The target is an Hpt domain-containing protein from Arthrobacter agilis.

Target sequence: MAAPSGGRREHATPGPLLAPDVLAEMDADFGDPAVVVRFVRDFRSILPSRVERLERRLDDGDPGGAEDAALSLATSSAMVGAVRLERISRSVQHALEEDGLDAARRSLDPLRLCATETLGEMLRLWPDSASS

Starting binder, a nanobody numbered sequentially along its chain: EVQLVESGGGLVQPGGSLRLSCAASGRTSSIRLVGWFRQAPGKGRELVASINWDDGGTYYPDSVEGRFTISRDNAKRMVYLQMNSLRAEDTAVYYCAAQEYGGRPFYFAYWGQGTQVTVSS

Folding the sequences together gives this model.
């Protein structure tokens, strides 16, 4: 029997896309429901362009602009409980500070995937009701 | 507990500028995010800017991107909203609000009393 115990690397488990409290806000009469819907709509509307802004700043070799874009993603993600995207956005910012532009660029594909998954989950939880 | 007090509202002409201030007091170490919200008559409250208290990361919705700038001075416990290129549709009561560490998503626990901004000719 093979026991592959050579060298273990501890991997961060990605954790949930959204904070557990997001579902509680949907089910509870705390706060203003119209505010929640507006936050979600606004976040969904701007997220692709904000990921693209981060990408462009990295492509331009602009570490200050890239840091600002990554922190902006982290801030908006925190507001809506998008905890995985917040974490990845902060990882990009940390990579910029510690290891430079090339290290941060390597996080773009995971960040894009996380953003896509987050948008999909938000559409699932708050589907467009399309009534006019 | 945190107290927030806004100031700097007033009457301004279209295309003009105005700077709002938010003074925070109390247990400001518990603050994670500060946001500026606005509410026009008959409308819901709308976020127009937010800033992370610790790292300064900012967020703006598209309706104000490029026109509004949020900033903070943690030593003075102040948050500012610089509003440029003001339009009639920016007329509203503006509120400063704070979200705590460990608080729920979407939830801002502390609110100021509001300051009126009126943009008219």
């Amino acid at each position: 029997m093979a026991a592959p115990s050579g060298g273990r690397r501890e991997h961060a488990t990605p954790g949930p896309l959204l904070a557990p409290d997001v579902l509680a806000e949907m089910d509870a009469d705390f706060g203003d429901p119209a505010v929640v819907v507006r936050f979600v709509r606004d976040f969904r509307s701007i997220l692709p362009s904000r990921v693209e802004r981060l990408e462009r700043r990295l492509d331009d070799g602009d570490p200050g602009g890239a840091e600002d874009a990554a922190l902006s993603l982290a801030t908006s993600s925190a507001m809506v409980g998008a905890v995985r995207l917040e974490r990845i956005s902060r990882s990009v910012q940390h990579a910029l500070e510690e290891d430079g532009l090339d290290a941060a660029r390597r996080s773009l594909d995971p960040l894009r995937l996380c953003a896509t998954e987050t948008l999909g989950e938000m559409l699932r939880l708050w589907p467009d009701s399309a009534s006019s | 507990e945190v107290q927030l007090v806004e100031s700097g509202g007033g009457l301004v002409q279209p295309g003009g500028s105005l700077r709002l201030s938010c003074a925070a007091s109390g247990r400001t170490s518990s603050i994670r995010l500060v946001g500026w919200f606005r509410q026009a008559p008959g409308k819901g409250r709308e976020l127009v800017a937010s800033i992370n208290w610790d790292d300064g990361g900012t967020y703006y919705p598209d309706s104000v991107e490029g026109r509004f700038t949020i900033s903070r001075d943690n030593a003075k416990r102040m948050v500012y909203l610089q509003m440029n290129s003001l339009r009639a549709e920016d007329t509203a009561v503006y509120y400063c609000a704070a979200q705590e560490y460990g608080g729920r998503p979407f939830y801002f626990a502390y609110w100021g009393q509001g300051t009126q901004v009126t943009v008219s000719s």

All structures and binding effects described here are computed predictions rather than measurements.

Q: Binder Y59, in CDR2, rests against target I46, S76 and M79. How does Y to I at position 59 rate as a modification?

A: Very harmful, most likely. No reliable binding arrangement emerges, perhaps because isoleucine branches close to the backbone and fits poorly here. The starting binder remains the parent, meaning the best design so far, from which each variant is made.

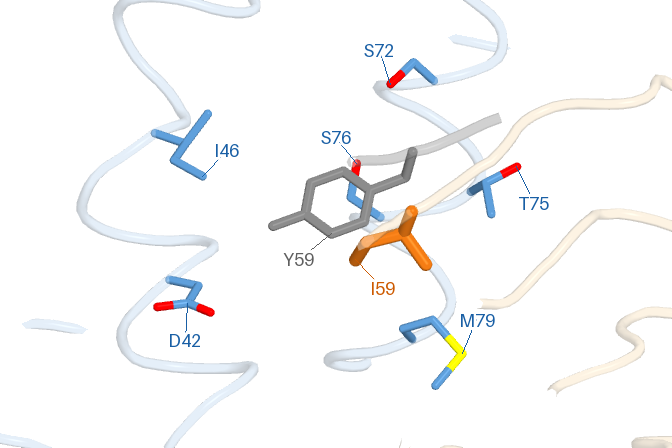
Y to I at position 59, with the old side chain gray, the new one orange, and target residues including I46, S76 and M79 blue. Here and below, any dashes link polar atoms that lie close in one sampled model; the description keeps to bonds found in a majority of the models.

Q: In CDR3, binder P105 touches target D21, V22 and G81. Binder F106 meets target E25, V36, F39, V40 and V80, and forms a backbone-to-backbone hydrogen bond with target M79. Up, down or flat: how do P to F at position 105 and F to Y at position 106 affect binding?

A: Sharply down, by prediction, with no convincing complex. Extra bulk or a hydroxyl in a nonpolar patch could be responsible. Neither mutation is kept.

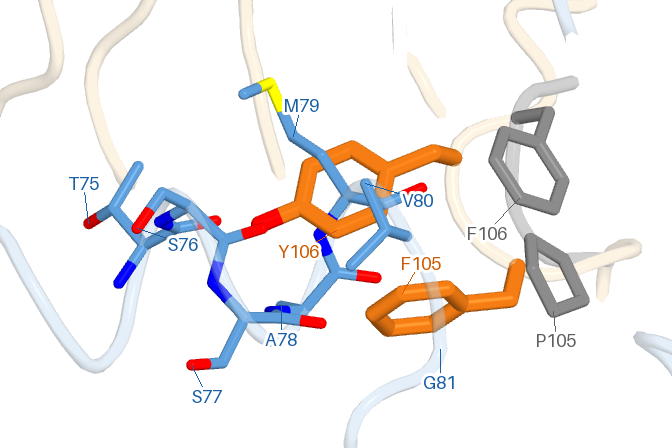
P to F at position 105 and F to Y at position 106, overlaid on the parent's pose near target M79, V80 and G81.

Q: Binder G57 hydrogen-bonds through its backbone to target T75, and binder R104 forms a salt bridge with target E25. True or false: G to H at position 57 with R to W at position 104 changes binding very little?

A: False; predicted binding deteriorates greatly, and the parent stays. The variant cannot be placed reliably. Crowding at 57 and lost charge pairing at 104 are both plausible causes.

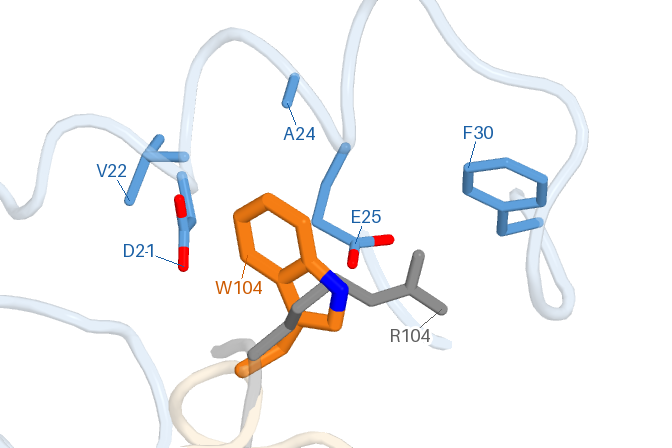
R to W at position 104, overlaid on the parent's pose near target D21, E25 and F30.

Q: Binder P105 sits against target D21, V22 and G81. What would you expect from P to D at position 105?

A: Expect much weaker binding, so the mutation is dropped. No dependable pose appears. The loop may need proline's rigidity, and aspartate may also repel target D21.

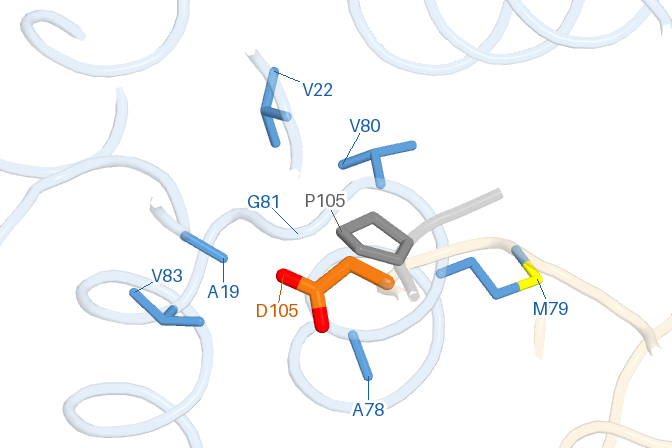
P to D at position 105, overlaid on the parent's pose near target V22, V80 and G81.

Q: Binder N52, in CDR2, only grazes target T75 and R90. What does N to S at position 52 do to binding?

A: Nothing notable; predicted binding holds steady, and the parent is retained. Serine just brushes target T75, suggesting that neither small polar side chain contributes much.

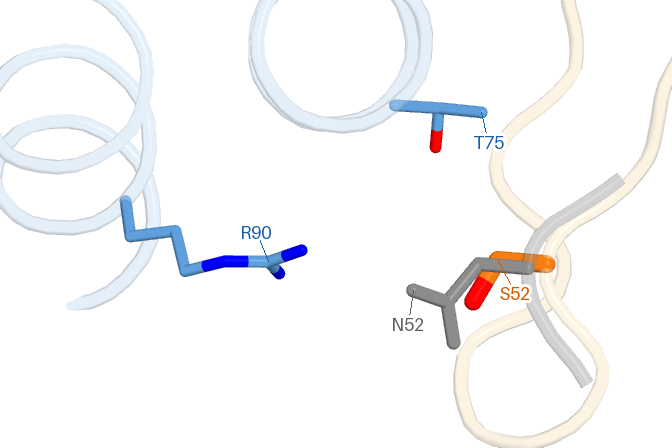
N to S at position 52, with target T75 and R90.

Q: Binder N52 lightly contacts target T75 and R90, while the backbone of binder G57 bonds to that same threonine. How do N to G at position 52 and G to D at position 57 rate together?

A: Very harmful, most likely, and both are discarded. No credible complex emerges. Glycine might loosen CDR2, or aspartate might fit badly at 57, but the effects cannot be separated.

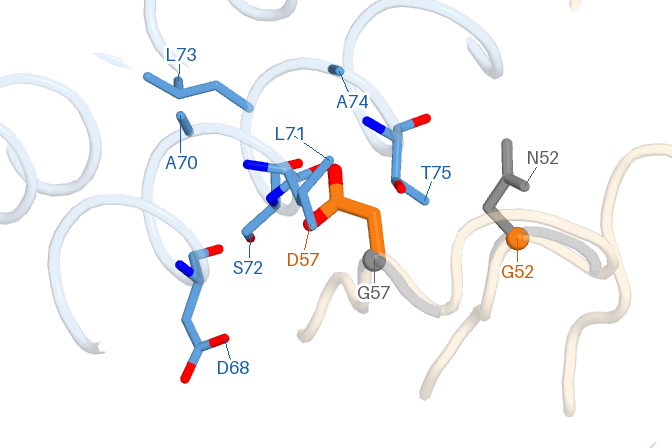
N to G at position 52 and G to D at position 57, overlaid on the parent's pose near target D68, L71 and T75.

Q: Binder P105 lies on target D21, V22 and G81. Up, down or flat: how does P to L at position 105 affect binding?

A: Far down, in the prediction, so proline stays. The variant's placement is uncertain. Leucine is also nonpolar, which suggests that proline's compact ring or backbone constraint matters more than hydrophobicity alone.

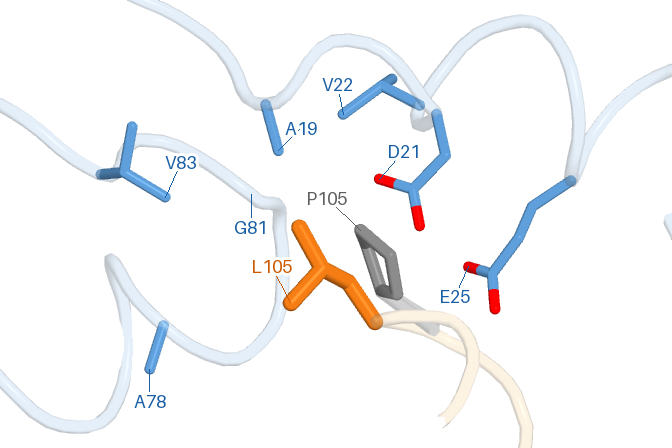
P to L at position 105, with target D21, V22 and G81.

Q: Binder R104 lies against target E25 and pairs with its charge. True or false: compared with the parent, R to E at position 104 changes binding very little?

A: False; computed binding deteriorates severely, and the mutation is rejected. There is no trustworthy pose, but placing a negative charge beside target E25 probably turns attraction into repulsion.

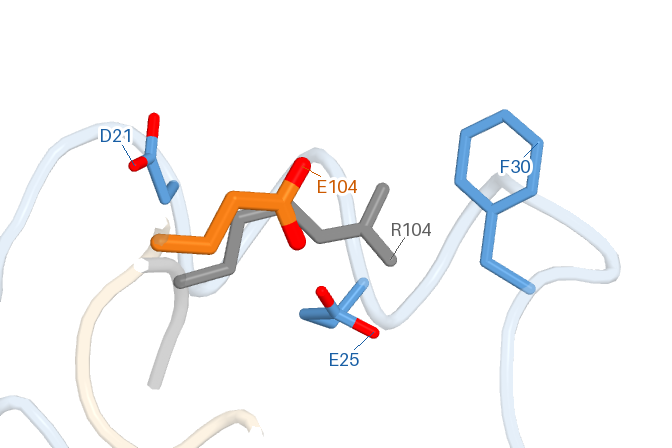
R to E at position 104, overlaid on the parent's pose near target D21, E25 and F30.

Q: Binder F106 contacts target E25, V36, F39, V40 and V80, while binder A109 has no lasting target contact. What would you expect from F to M at position 106 with A to P at position 109?

A: Expect stronger binding, probably; this variant becomes the parent. M106 keeps the nonpolar contacts and the backbone bond to target M79, and trades target E25 for W126. Binder R32 swaps its salt bridge with target E86 for a hydrogen bond to the backbone of target A78. Flexible methionine may fit the patch better, or proline may steady CDR3; neither can be credited alone.

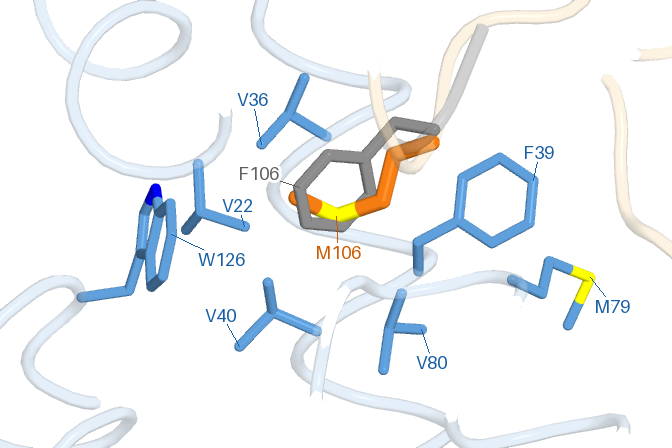
F to M at position 106, with target V36, F39, V40, V80 and W126.

Q: Binder N52 skims target T75 and R90, and binder P105 nestles by target D21 and V22. What do N to Y at position 52 and P to T at position 105 do to binding?

A: They greatly weaken predicted binding and are not kept. No clear pose results. Losing proline is a likely cause, given the earlier mutations there, though bulky tyrosine may contribute.

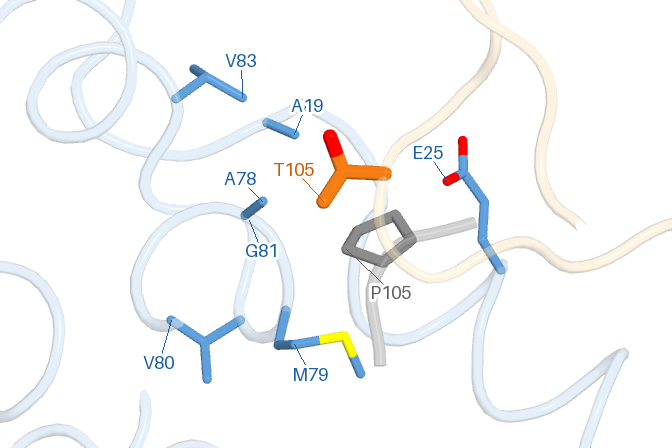
P to T at position 105, with target E25, V80 and G81.

Q: Binder L33, in CDR1, leans on target M79. How does L to I at position 33 rate as a modification?

A: Beneficial, most likely, and it joins the parent. I33 touches both target A78 and M79, and binder S50 now reaches that methionine too. Binder R32 returns from target A78 to E86, while binder R104 loses its salt bridge with target E25. Isoleucine's shape may cover this nonpolar surface better.

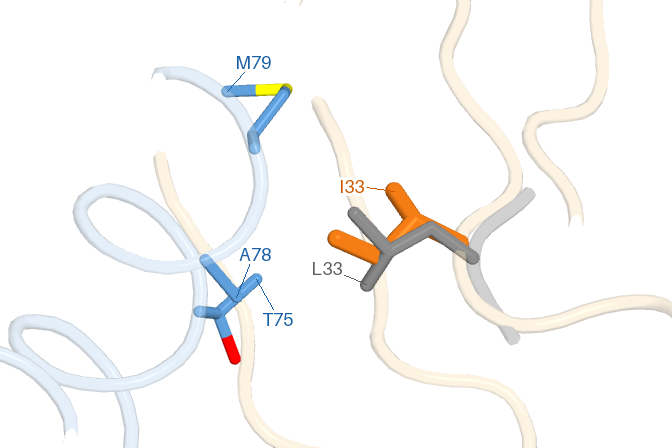
L to I at position 33, with target T75, A78 and M79.

Q: Binder Y59 spans target I46, S76 and M79. Up, down or flat: how does Y to S at position 59 affect binding?

A: Up, by prediction, making this the new parent. S59 only grazes target I46, S72 and S76. Binder R104 regains its bridge to target E25 and meets target F30. Binder E46 loses a salt bridge with target R38, and binder D62 loses contact with target I46. Serine's own contacts do not explain the gain; a small, unbranched residue may let the binder settle better.

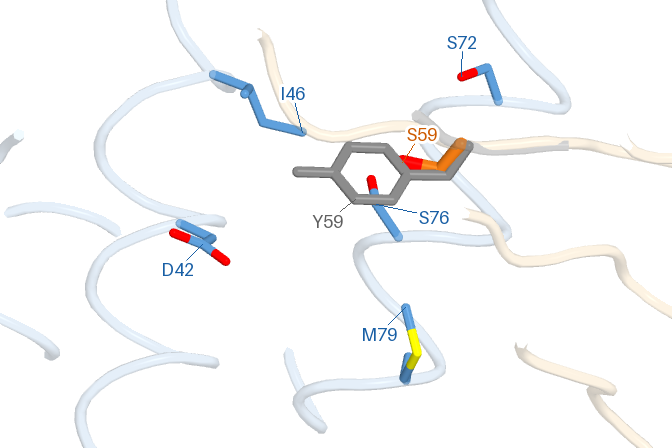
Y to S at position 59, with target I46, S72 and S76.

Q: Binder G57 makes a backbone hydrogen bond to target T75. True or false: G to E at position 57 changes binding very little?

A: False; modelled binding deteriorates sharply, so glycine stays. No reliable complex is found. This close approach to the target helix may leave no room for a side chain.

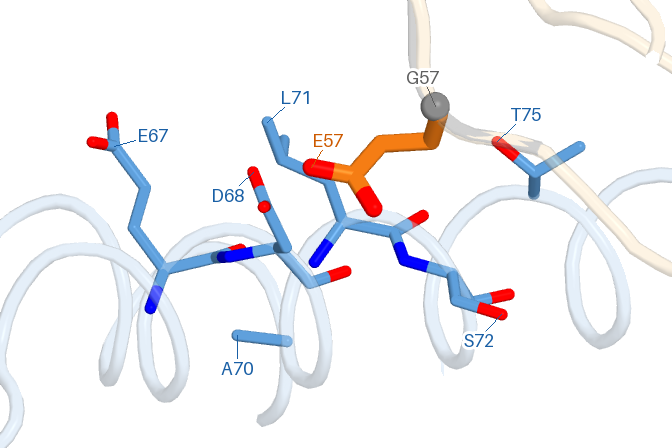
G to E at position 57, overlaid on the parent's pose near target D68, L71 and T75.

Q: Binder S59 brushes target I46, S72 and S76, and binder R104 engages target E25 and F30. What would you expect from S to T at position 59 with R to I at position 104?

A: Expect far weaker binding; the parent stands. The variant has no convincing placement. Threonine branches near the backbone, like the isoleucine tried at 59, and I104 cannot form a salt bridge. Either could be responsible.

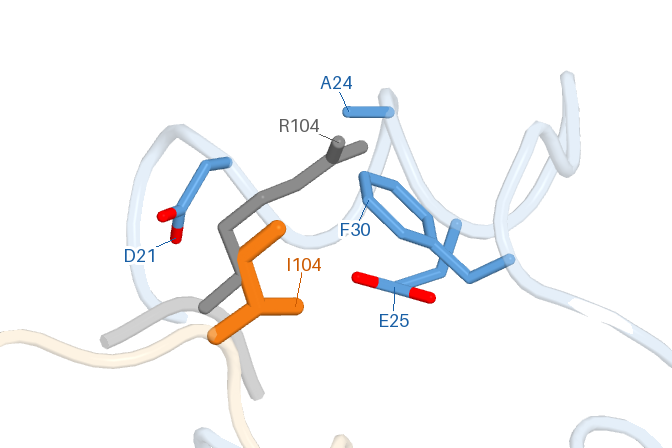
R to I at position 104, overlaid on the parent's pose near target E25 and F30.

Q: Binder M106 touches target E25, V36, F39 and V80, while binder Y107 has no consistent target contact. What do M to F at position 106 and Y to S at position 107 do to binding?

A: They weaken predicted binding and are dropped. F106 meets target V22, V36, F39, V40, V80 and W126, and S107 grazes target D29. Binder I33 loses target A78, binder R104 shifts from target F30 to A24, and binder D62 gains a hydrogen bond to target S45. The ring may displace neighbouring contacts, or tyrosine may have supported the loop.

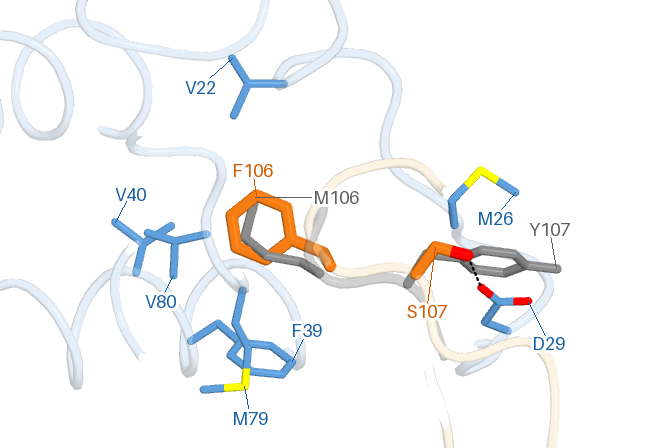
M to F at position 106 and Y to S at position 107, with target D29, F39 and V80.

Q: Binder S50, in CDR2, touches target M79. How does S to Y at position 50 rate as a modification?

A: Harmful, most likely, so serine remains. Y50 reaches target T75, S76 and M79, but binder L47 loses contact with that methionine. The larger ring may gain its contacts by disturbing the existing fit.

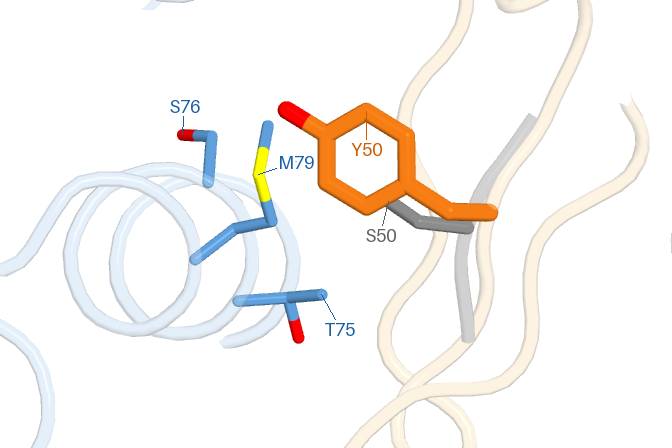
S to Y at position 50, with target T75, S76 and M79.

Q: Binder I33 covers target A78 and M79, and binder P105 meets target D21, V22 and V80. Up, down or flat: how do I to Q at position 33 and P to H at position 105 affect binding?

A: Steeply down, as computed, and neither is kept. Q33 hydrogen-bonds to the backbone of target T75, while H105 keeps proline's contacts, adds target G81 and hydrogen-bonds to target D21. However, binder positions 33, 47 and 50 lose target M79, and binder D55 loses target L71. The new bonds apparently cannot replace that nonpolar packing.

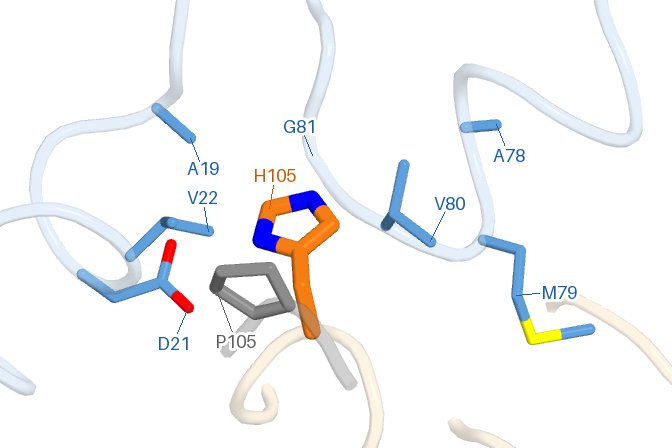
P to H at position 105, with target D21, V22, V80 and G81.

Q: The backbone of binder G57 bonds to target T75. True or false: compared with the parent, G to N at position 57 changes binding very little?

A: False; predicted binding deteriorates greatly, and the parent is unchanged. No dependable pose emerges. Asparagine is uncharged, so limited space or a need for glycine's backbone freedom seems a better explanation than charge alone.

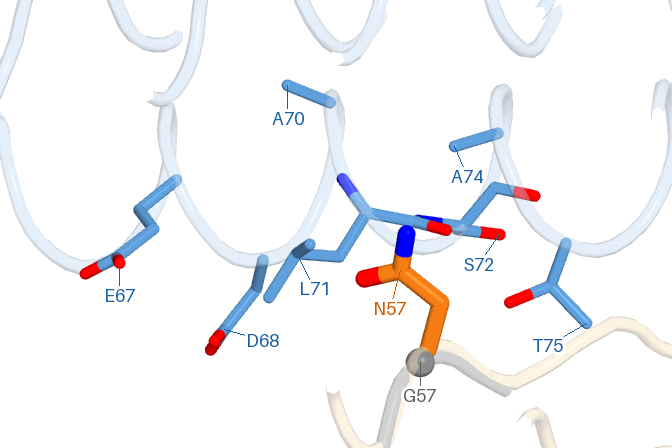
G to N at position 57, overlaid on the parent's pose near target L71, S72 and T75.

The best design carries L to I at position 33, Y to S at position 59, F to M at position 106 and A to P at position 109. It is predicted to bind far better than the start, with a confidently modelled interface.

Final sequence: EVQLVESGGGLVQPGGSLRLSCAASGRTSSIRIVGWFRQAPGKGRELVASINWDDGGTSYPDSVEGRFTISRDNAKRMVYLQMNSLRAEDTAVYYCAAQEYGGRPMYFPYWGQGTQVTVSS

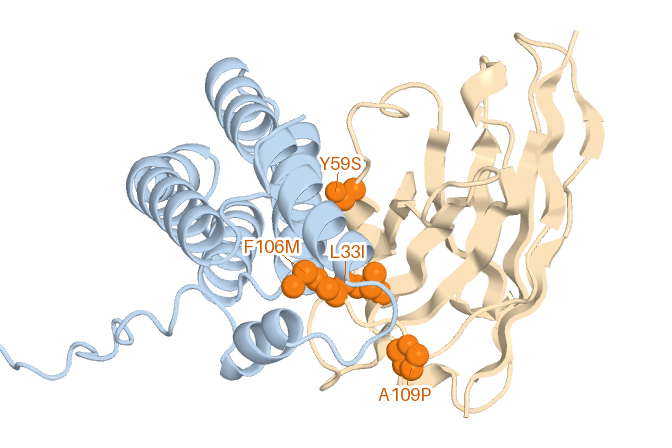
The final complex, with the target pale blue, the binder pale orange and side chains that differ from the start as orange spheres.

The predictions favor snug nonpolar coverage of target M79, supplied by binder I33, L47 and F108 alongside a small S50. Binder F37, M106 and F108 meet target F39, and M106 also reaches target V36 and V80 while bonding to the backbone of target M79. Methionine at 106 is favored in combination with proline at 109.

Around this core, the favored designs match charges: binder R104 with target E25, binder D55 with target R90, binder D62 with target R50, and binder E65 with target R50 and R53. The backbones of binder G57, T58 and Y60 hydrogen-bond to target T75, S72 and R50, respectively.

In the binder, the predictions favor glycine at 57, proline at 105 and a small, unbranched serine at 59, while 52 tolerates asparagine or serine. They disfavor a negative charge at 104, a bulky ring at 50, branching near the backbone at 59, and hydrogen bonds gained at the expense of packing around target M79.